Client: Which surface does the binder cover on our target, a four helix bundle protein from Ignavibacteria?

Target sequence: MRIESFSDIDSWKEARVFIKEIYKLTSHGKIEKDFGFKDQLQRVAVSIMSNIAEGFDSGSKKSFISFLNYAYRSATEVQSLLFIALDIDYISNEQFNTLTEKTNKIKNLIGGFIQYLKKSEYKPKN

Starting minibinder sequence: DVDDKDLDELIEEVEAVLEEIIAIDEGGDDEDNEDAIFERFLRAIRILRKFAKKHGIGPEFLRKLIRRFMRRFMKVLQ

Folding the sequences together gives this model.
């Protein structure tokens, strides 16, 4: 038996925790003074949550998968920004590893749910 | 076209949802509260989507409304 709502809620919950950490990270240090980078990192991270929720409320599995793909791409973009932050000494290696692990977990939850939805859509229905 | 009165009503409806989220968050961090916060978050998205549909608003403006809500949501949860 599938637990679709639980799996989607897990990815949203993980994204929420991650985004709180991004806001905390960007409120201190060198990042705080770099408005352009701070704004971009926050907006891309936040879009993970909004895309998951929009998918959940979209009204079809096809639209749901589309929004989940956007959320996945947003998480990938966050990882790119984290690499930049590491390269320009805005975050430590330890912070980078921790944040990358969290974004990987979010991507895995989203990706797993996308694959589940694709199988459900493909199965014959009467 | 959307007038200021329609926007004020939208803002009031979304702010009511945010007030519910604040109350739930102040009650603790258990799993039931997190589920309830998620349900309220979905309701806010539905409110914004229904508003956009009612007034013939395209996806770009809807995205702006969602972005404004997200700023408020993150501010509340900090």

Consultant: It covers a helical face with a nonpolar stretch formed by the target's Ile9, Trp12, Ile19, Tyr23, Val46, Met49, Ala53 and Phe56, bordered by charged residues such as Arg16, Arg43 and Asp57. The binder uses mainly its second and third helices. All structures and binding changes here are computed predictions, not observations.

Client: Does F41I+M70R make the binder's association with the target less stable?

Consultant: Yes, it is predicted to be less stable. Binder Phe41 and Met70 both lie against target Met49 and Ser50, with Phe41 also reaching Trp12. The variant has no reliable pose. Losing a ring and placing a charge on this largely nonpolar patch could each contribute. The starting design stays the current lead.

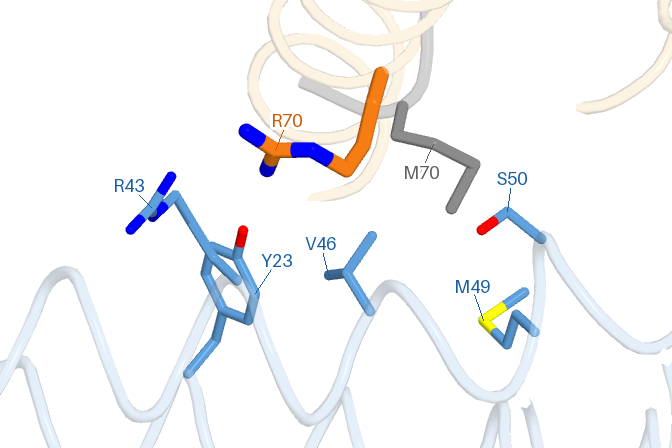
M70R laid onto the starting pose near target Val46, Met49 and Ser50, with the old side chain gray, the new one orange and target residues blue. In every panel, a dashed line is a polar contact in that particular model; only those that persist from model to model count as bonds in the text.

Client: Would the L42N+I45V variant bind better or worse than the current lead?

Consultant: Worse, by prediction. In helix 2, binder Leu42 rests on target Ala53 and Phe56, and Ile45 on Glu54. One becomes polar and the other shorter, which may weaken their packing, but no dependable complex emerges to show how.

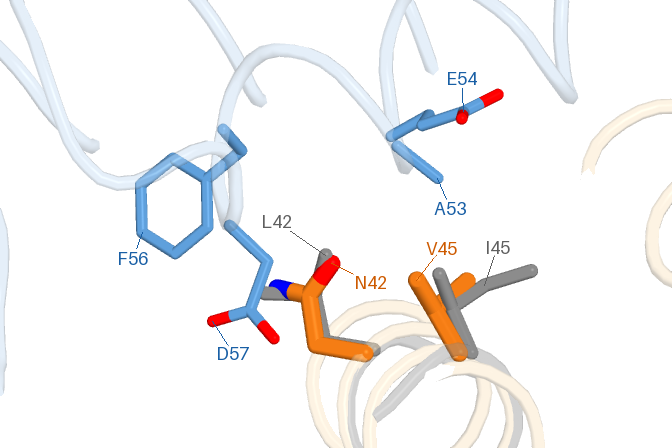
L42N+I45V beside target Ala53, Glu54, Phe56 and Asp57.

Client: Does the binder bind better with F38L+F73L?

Consultant: No, predicted binding is worse. Binder Phe38 covers target Ile9 and Trp12, while Phe73 meets Trp12 and Met49. Leucine stays nonpolar but lacks a broad ring to lay against tryptophan. The pose becomes uncertain, and neither substitution can be singled out.

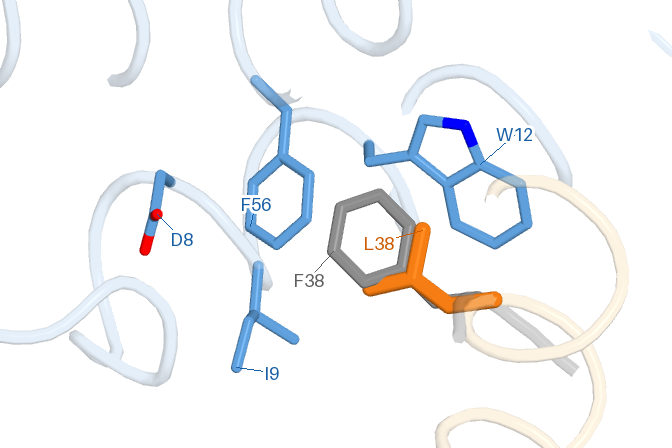
F38L near target Ile9, Trp12 and Phe56.

Client: Tell me whether R46L leaves binding better or worse.

Consultant: It is expected to be worse. Binder Arg46 in helix 2 leans on target Asp57 and forms a salt bridge with it. Leucine cannot pair with that charge, which plausibly explains why the variant finds no convincing placement.

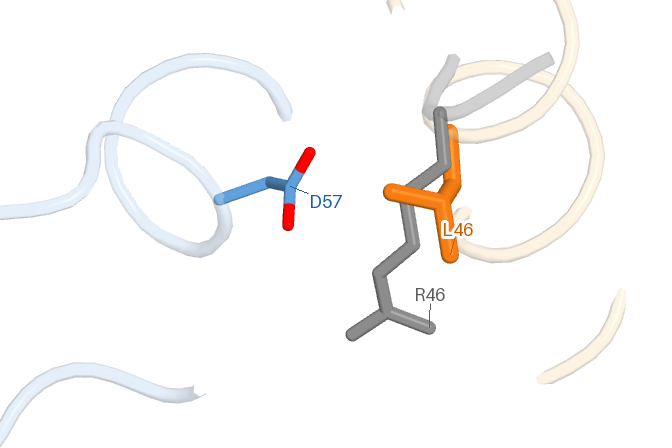
R46L opposite target Asp57.

Client: Would swapping the current lead for the M74F variant improve our hit?

Consultant: Yes, a large predicted improvement, and it becomes the current lead. Binder Met74 in helix 3 touches target Ile19 and Tyr23. Phenylalanine keeps both and adds Met49, Arg16 and Lys20, so the ring seems to fill a hollow walled partly by the nonpolar stems of those basic residues. Binder Asp25 also gains a salt bridge to target Lys20, although some packing elsewhere is lost.

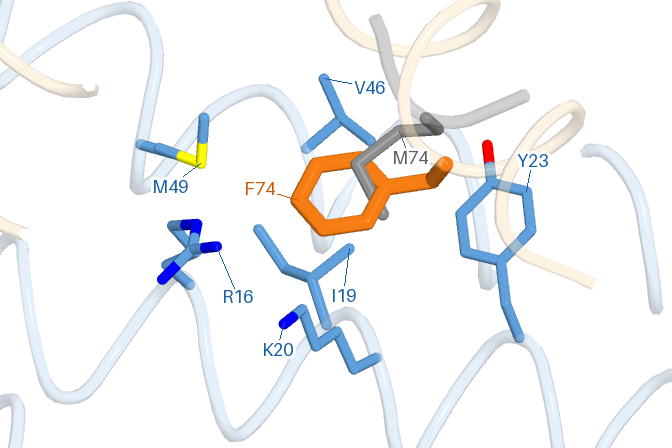
M74F among target Arg16, Ile19, Lys20, Tyr23 and Met49.

Client: Is binding preserved, improved or reduced following I37V+F74H?

Consultant: Greatly reduced, according to the prediction, with no trustworthy pose. Binder Ile37, which rests on target Arg16, is shortened. Histidine keeps a ring at binder position 74, but a smaller, polar one that probably suits the hollow around target Ile19 and Met49 poorly. The effects are not separated.

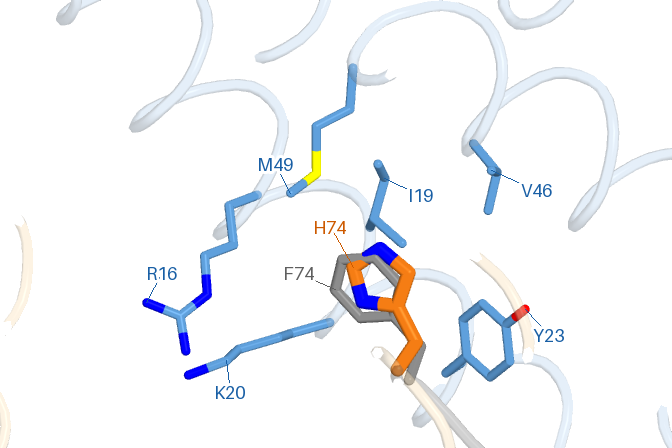
F74H near target Ile19, Tyr23 and Met49.

Client: Does D35L+R67H make the association less stable?

Consultant: No, it is predicted to become much more stable, and both substitutions join the current lead. Binder Asp35 has no lasting contact in the previous lead, whereas leucine reaches target Ile9. Binder Arg67 lies against target Ser47. Histidine there fits against Arg43, Val46 and Ser47, hydrogen bonding to Ser47 and the Arg43 backbone. Removing a positive charge near target Arg43 may also help, but the credit belongs to the pair.

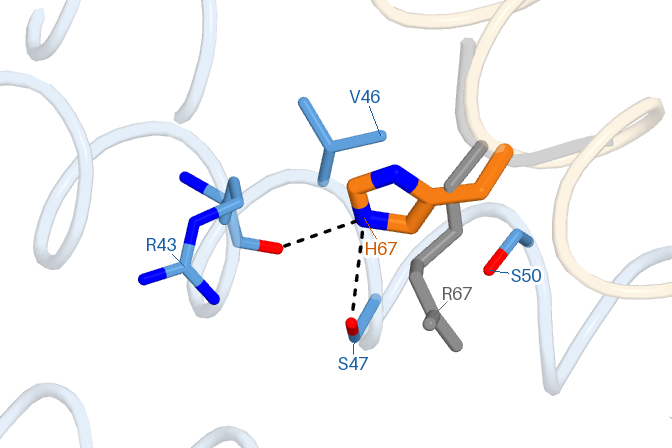
R67H beside target Arg43, Val46 and Ser47.

Client: Would the F41S variant bind better or worse than the current lead?

Consultant: Worse, as modelled. Binder Phe41 sits on target Trp12 and Met49, while serine only grazes Trp12, probably leaving nonpolar surface uncovered. Farther away, binder Gln78 loses hydrogen bonds to target Ser27 and the Tyr23 backbone.

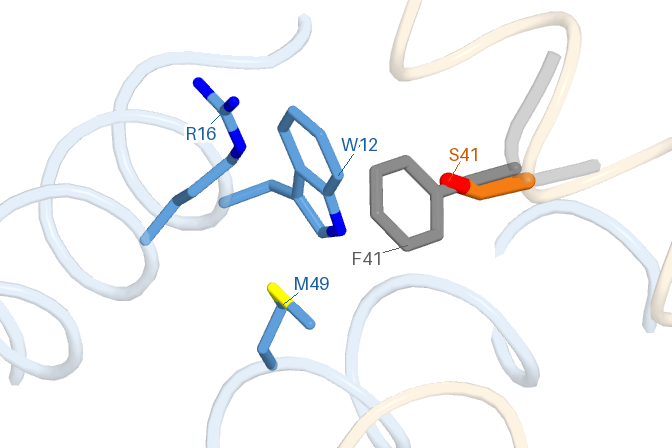
F41S near target Trp12, Arg16 and Met49.

Client: Does the binder bind better with M70F?

Consultant: Yes, predicted binding is better, and M70F is carried into the current lead. Phenylalanine in helix 3 retains methionine's contacts with target Met49 and Ser50 and extends to Ala53. The small serine and alanine side chains likely leave room for a flat ring. Binder Ile45 also picks up target Glu54.

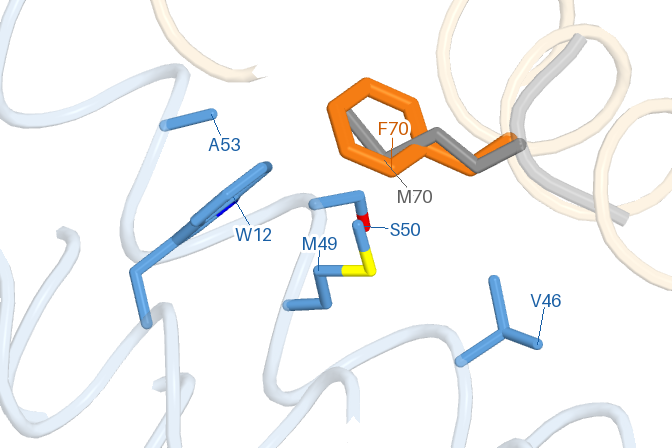
M70F over target Met49, Ser50 and Ala53.

Client: Tell me whether R71V+F74M leaves binding better or worse.

Consultant: Much worse in the prediction. Binder Arg71 forms a salt bridge with target Asp39, hydrogen bonds to Tyr23 and Gln42, and touches Arg43 and Val46. Valine keeps only Val46. Methionine at binder position 74 meanwhile lets go of target Arg16 and Lys20. This variant alone cannot tell us which loss matters.

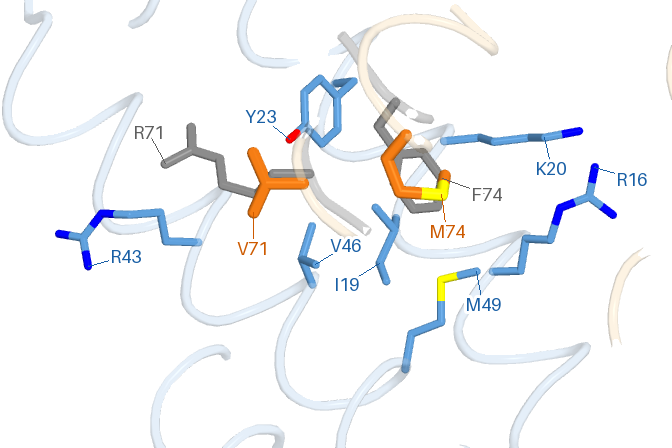
R71V+F74M near target Arg16, Lys20, Tyr23, Arg43 and Val46.

Client: Would swapping the current lead for the A36E+L77E variant improve our hit?

Consultant: No, it is a large predicted setback. Binder position 36 makes no consistent target contact either way, and Glu77 lies against target Lys20 as Leu77 does, without forming a salt bridge. Binder His67 loses its hydrogen bonds and its packing on target Ser47, hinting at a shifted fit. The local contacts do not explain so large a drop.

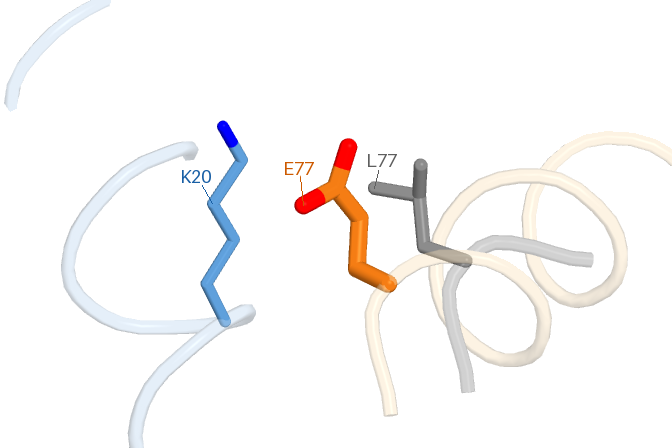
L77E beside target Lys20.

Client: Is binding preserved, improved or reduced following F74M alone?

Consultant: Predicted binding is sharply reduced. Methionine still reaches target Ile19, Lys20, Tyr23 and Met49, but gives up Arg16 and Val46, and binder Arg71 loses its hydrogen bond to target Tyr23. A flexible nonpolar chain apparently cannot fill this hollow as the phenyl ring does.

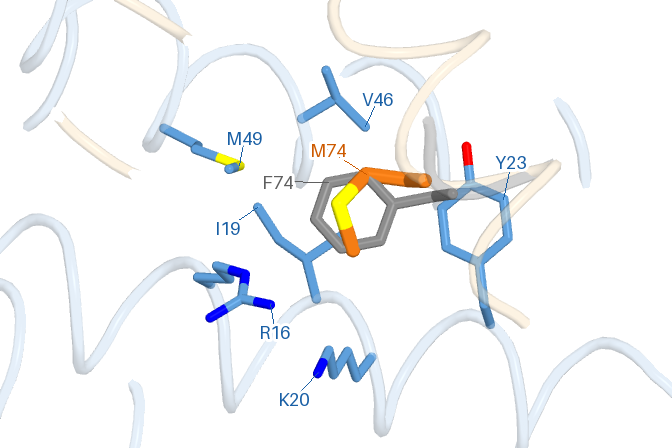
F74M among target Arg16, Ile19, Tyr23, Val46 and Met49.

Client: Does D29E+F74M make the association less stable?

Consultant: Yes, far less stable by prediction. Binder position 29 is in a loop and holds no regular target contact as either acid. Binder Met74 again misses target Arg16 and Val46. Since F74M alone also causes a large drop, the missing ring is the likely reason.

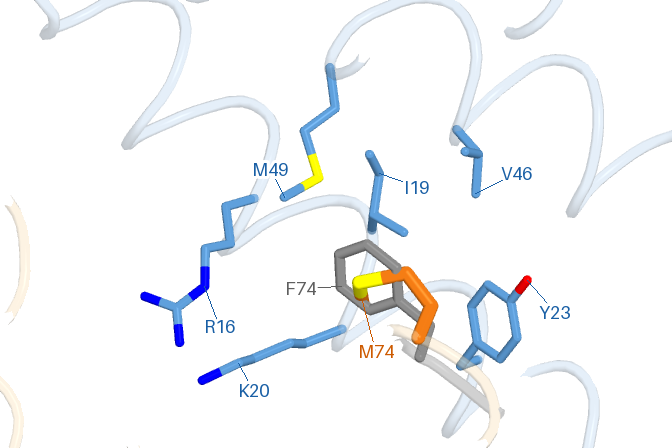
F74M, from the D29E+F74M variant, near target Arg16, Tyr23 and Val46.

Client: Would the R71V variant bind better or worse than the current lead?

Consultant: Neither; predicted binding is about the same, so the current lead stands. Binder Val71 touches only target Val46, giving up the polar links to Tyr23, Asp39 and Gln42. Those may be worth little once competition from water and repulsion from target Arg43 are allowed for. This points to F74M as the main cost in R71V+F74M.

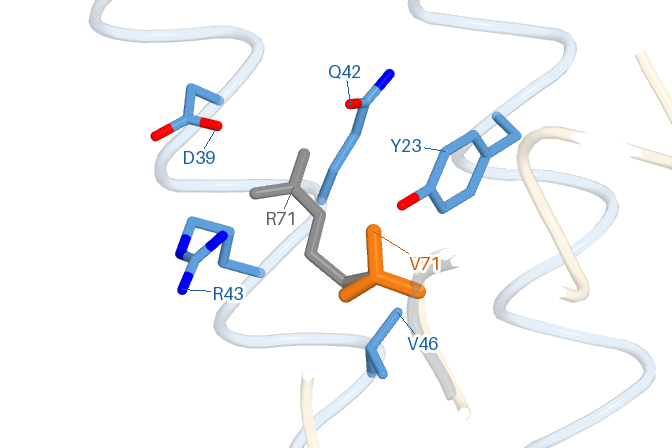
R71V near target Tyr23, Asp39, Gln42, Arg43 and Val46.

Client: Does the binder bind better with F73W?

Consultant: No, it is predicted to bind much worse. Binder Phe73 only brushes target Arg16, while tryptophan presses on Arg16 and Met49. Other contacts rearrange: binder Ile45 leaves target Ala53, binder Ile66 leaves target Glu54, and binder His67 loses its bond to the target's Arg43 backbone. The larger ring may disturb how the helices sit, outweighing the contacts gained.

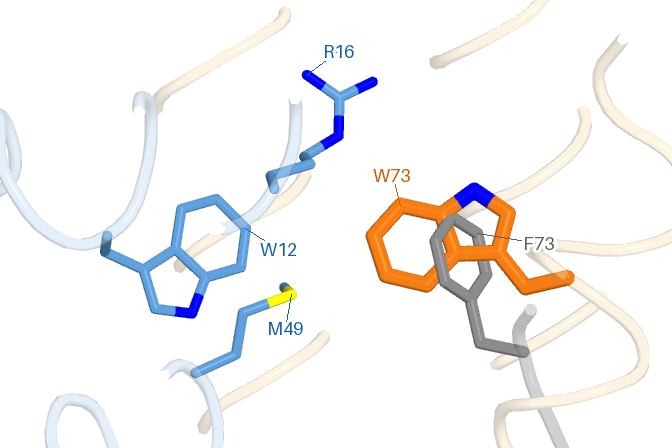
F73W near target Trp12, Arg16 and Met49.

Client: Tell me whether K50R+H67L leaves binding better or worse.

Consultant: Neither; computed binding looks about equal, and the current lead is unchanged. Binder position 50 has no stable target contact before or after. Binder Leu67 covers target Arg43, Val46 and Ser47 as histidine does, but without hydrogen bonds. That suggests a snug, uncharged side chain matters more here than those bonds.

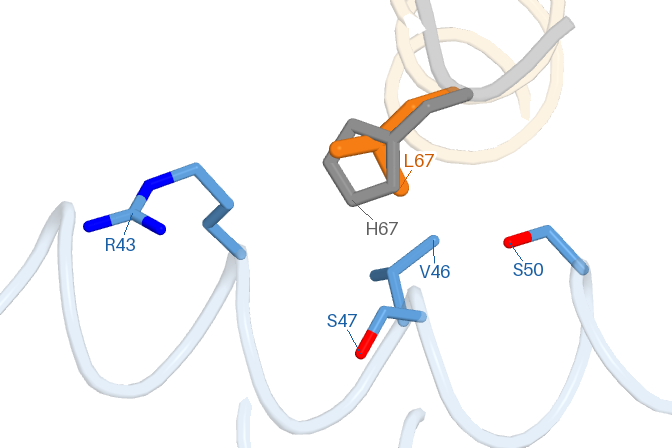
H67L beside target Arg43, Val46 and Ser47.

Client: Would swapping the current lead for the F38V+R63W variant improve our hit?

Consultant: No, the prediction is a major setback, with no credible pose. Binder Phe38 spans target Ile3, Ile9, Trp12 and Phe56, a cluster that valine is probably too short to cover. Binder Arg63 only skims target Asn51, Glu54, Phe67 and Tyr70, and a bulky tryptophan there could also be responsible.

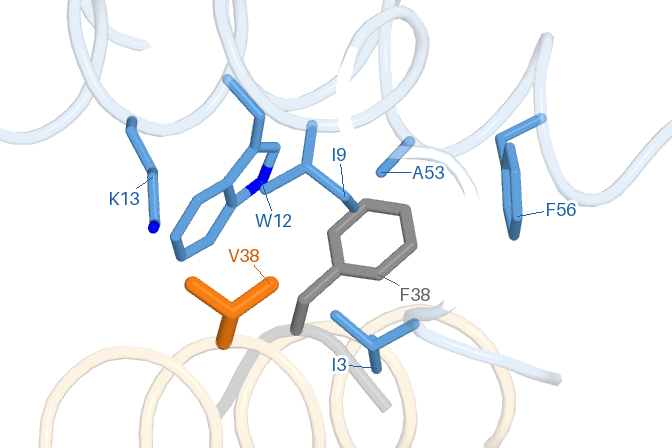
F38V near target Ile3, Ile9, Trp12 and Phe56.

Client: Is binding preserved, improved or reduced following R49E+F70L?

Consultant: Strongly reduced, as predicted. Binder Arg49 forms a salt bridge and a backbone hydrogen bond with target Asp57, whereas glutamate sets one negative charge beside another. Binder Leu70 keeps target Met49 and Ser50 but trades Ala53 for Val46. Both repulsion and the lost ring may contribute.

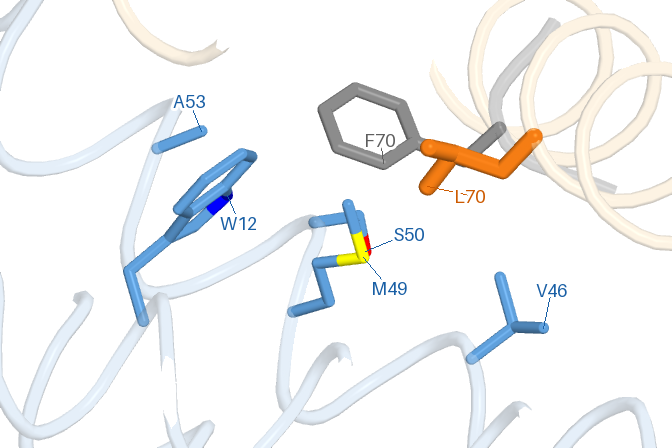
F70L near target Val46, Met49, Ser50 and Ala53.

Client: Which design is best overall?

Consultant: The one carrying D35L+R67H+M70F+M74F. It is predicted to bind far better than the start, with a confidently modelled interface.

Final sequence: DVDDKDLDELIEEVEAVLEEIIAIDEGGDDEDNELAIFERFLRAIRILRKFAKKHGIGPEFLRKLIHRFFRRFFKVLQ

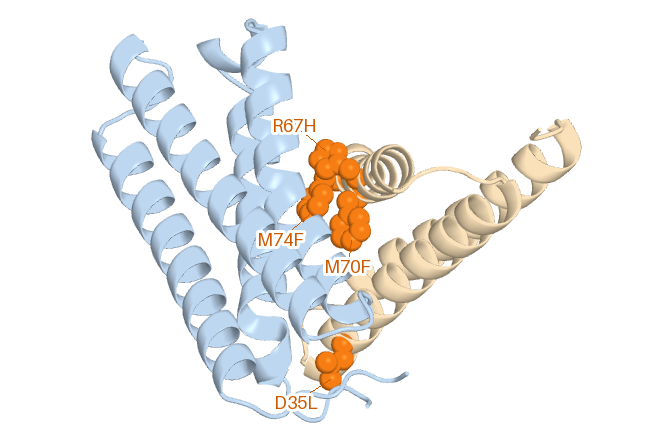
The whole final complex, with the target pale blue, the binder pale orange and side chains that differ from the start as orange spheres.

Client: What does this target want from a binder?

Consultant: The predictions favor phenylalanines along its nonpolar stretch. The clearest case is binder Phe74, in the hollow around target Ile19, Tyr23 and Met49. Binder Phe70 suits target Ser50 and Ala53, and binder Phe41 covers target Trp12 and Met49. Binder Phe38 also looks important, though it is changed only in pairs.

Around that core, they favor arginine at binder position 46, and probably 49, facing target Asp57. Paired substitutions support leucine at binder position 35, against target Ile9, and histidine or leucine at 67, beside target Arg43. Binder position 71 tolerates valine despite losing its polar links.

They disfavor methionine at binder position 74, serine at 41, leucine at 46 and tryptophan at 73. On less direct evidence, avoid smaller or polar side chains in the nonpolar core and an acid facing target Asp57.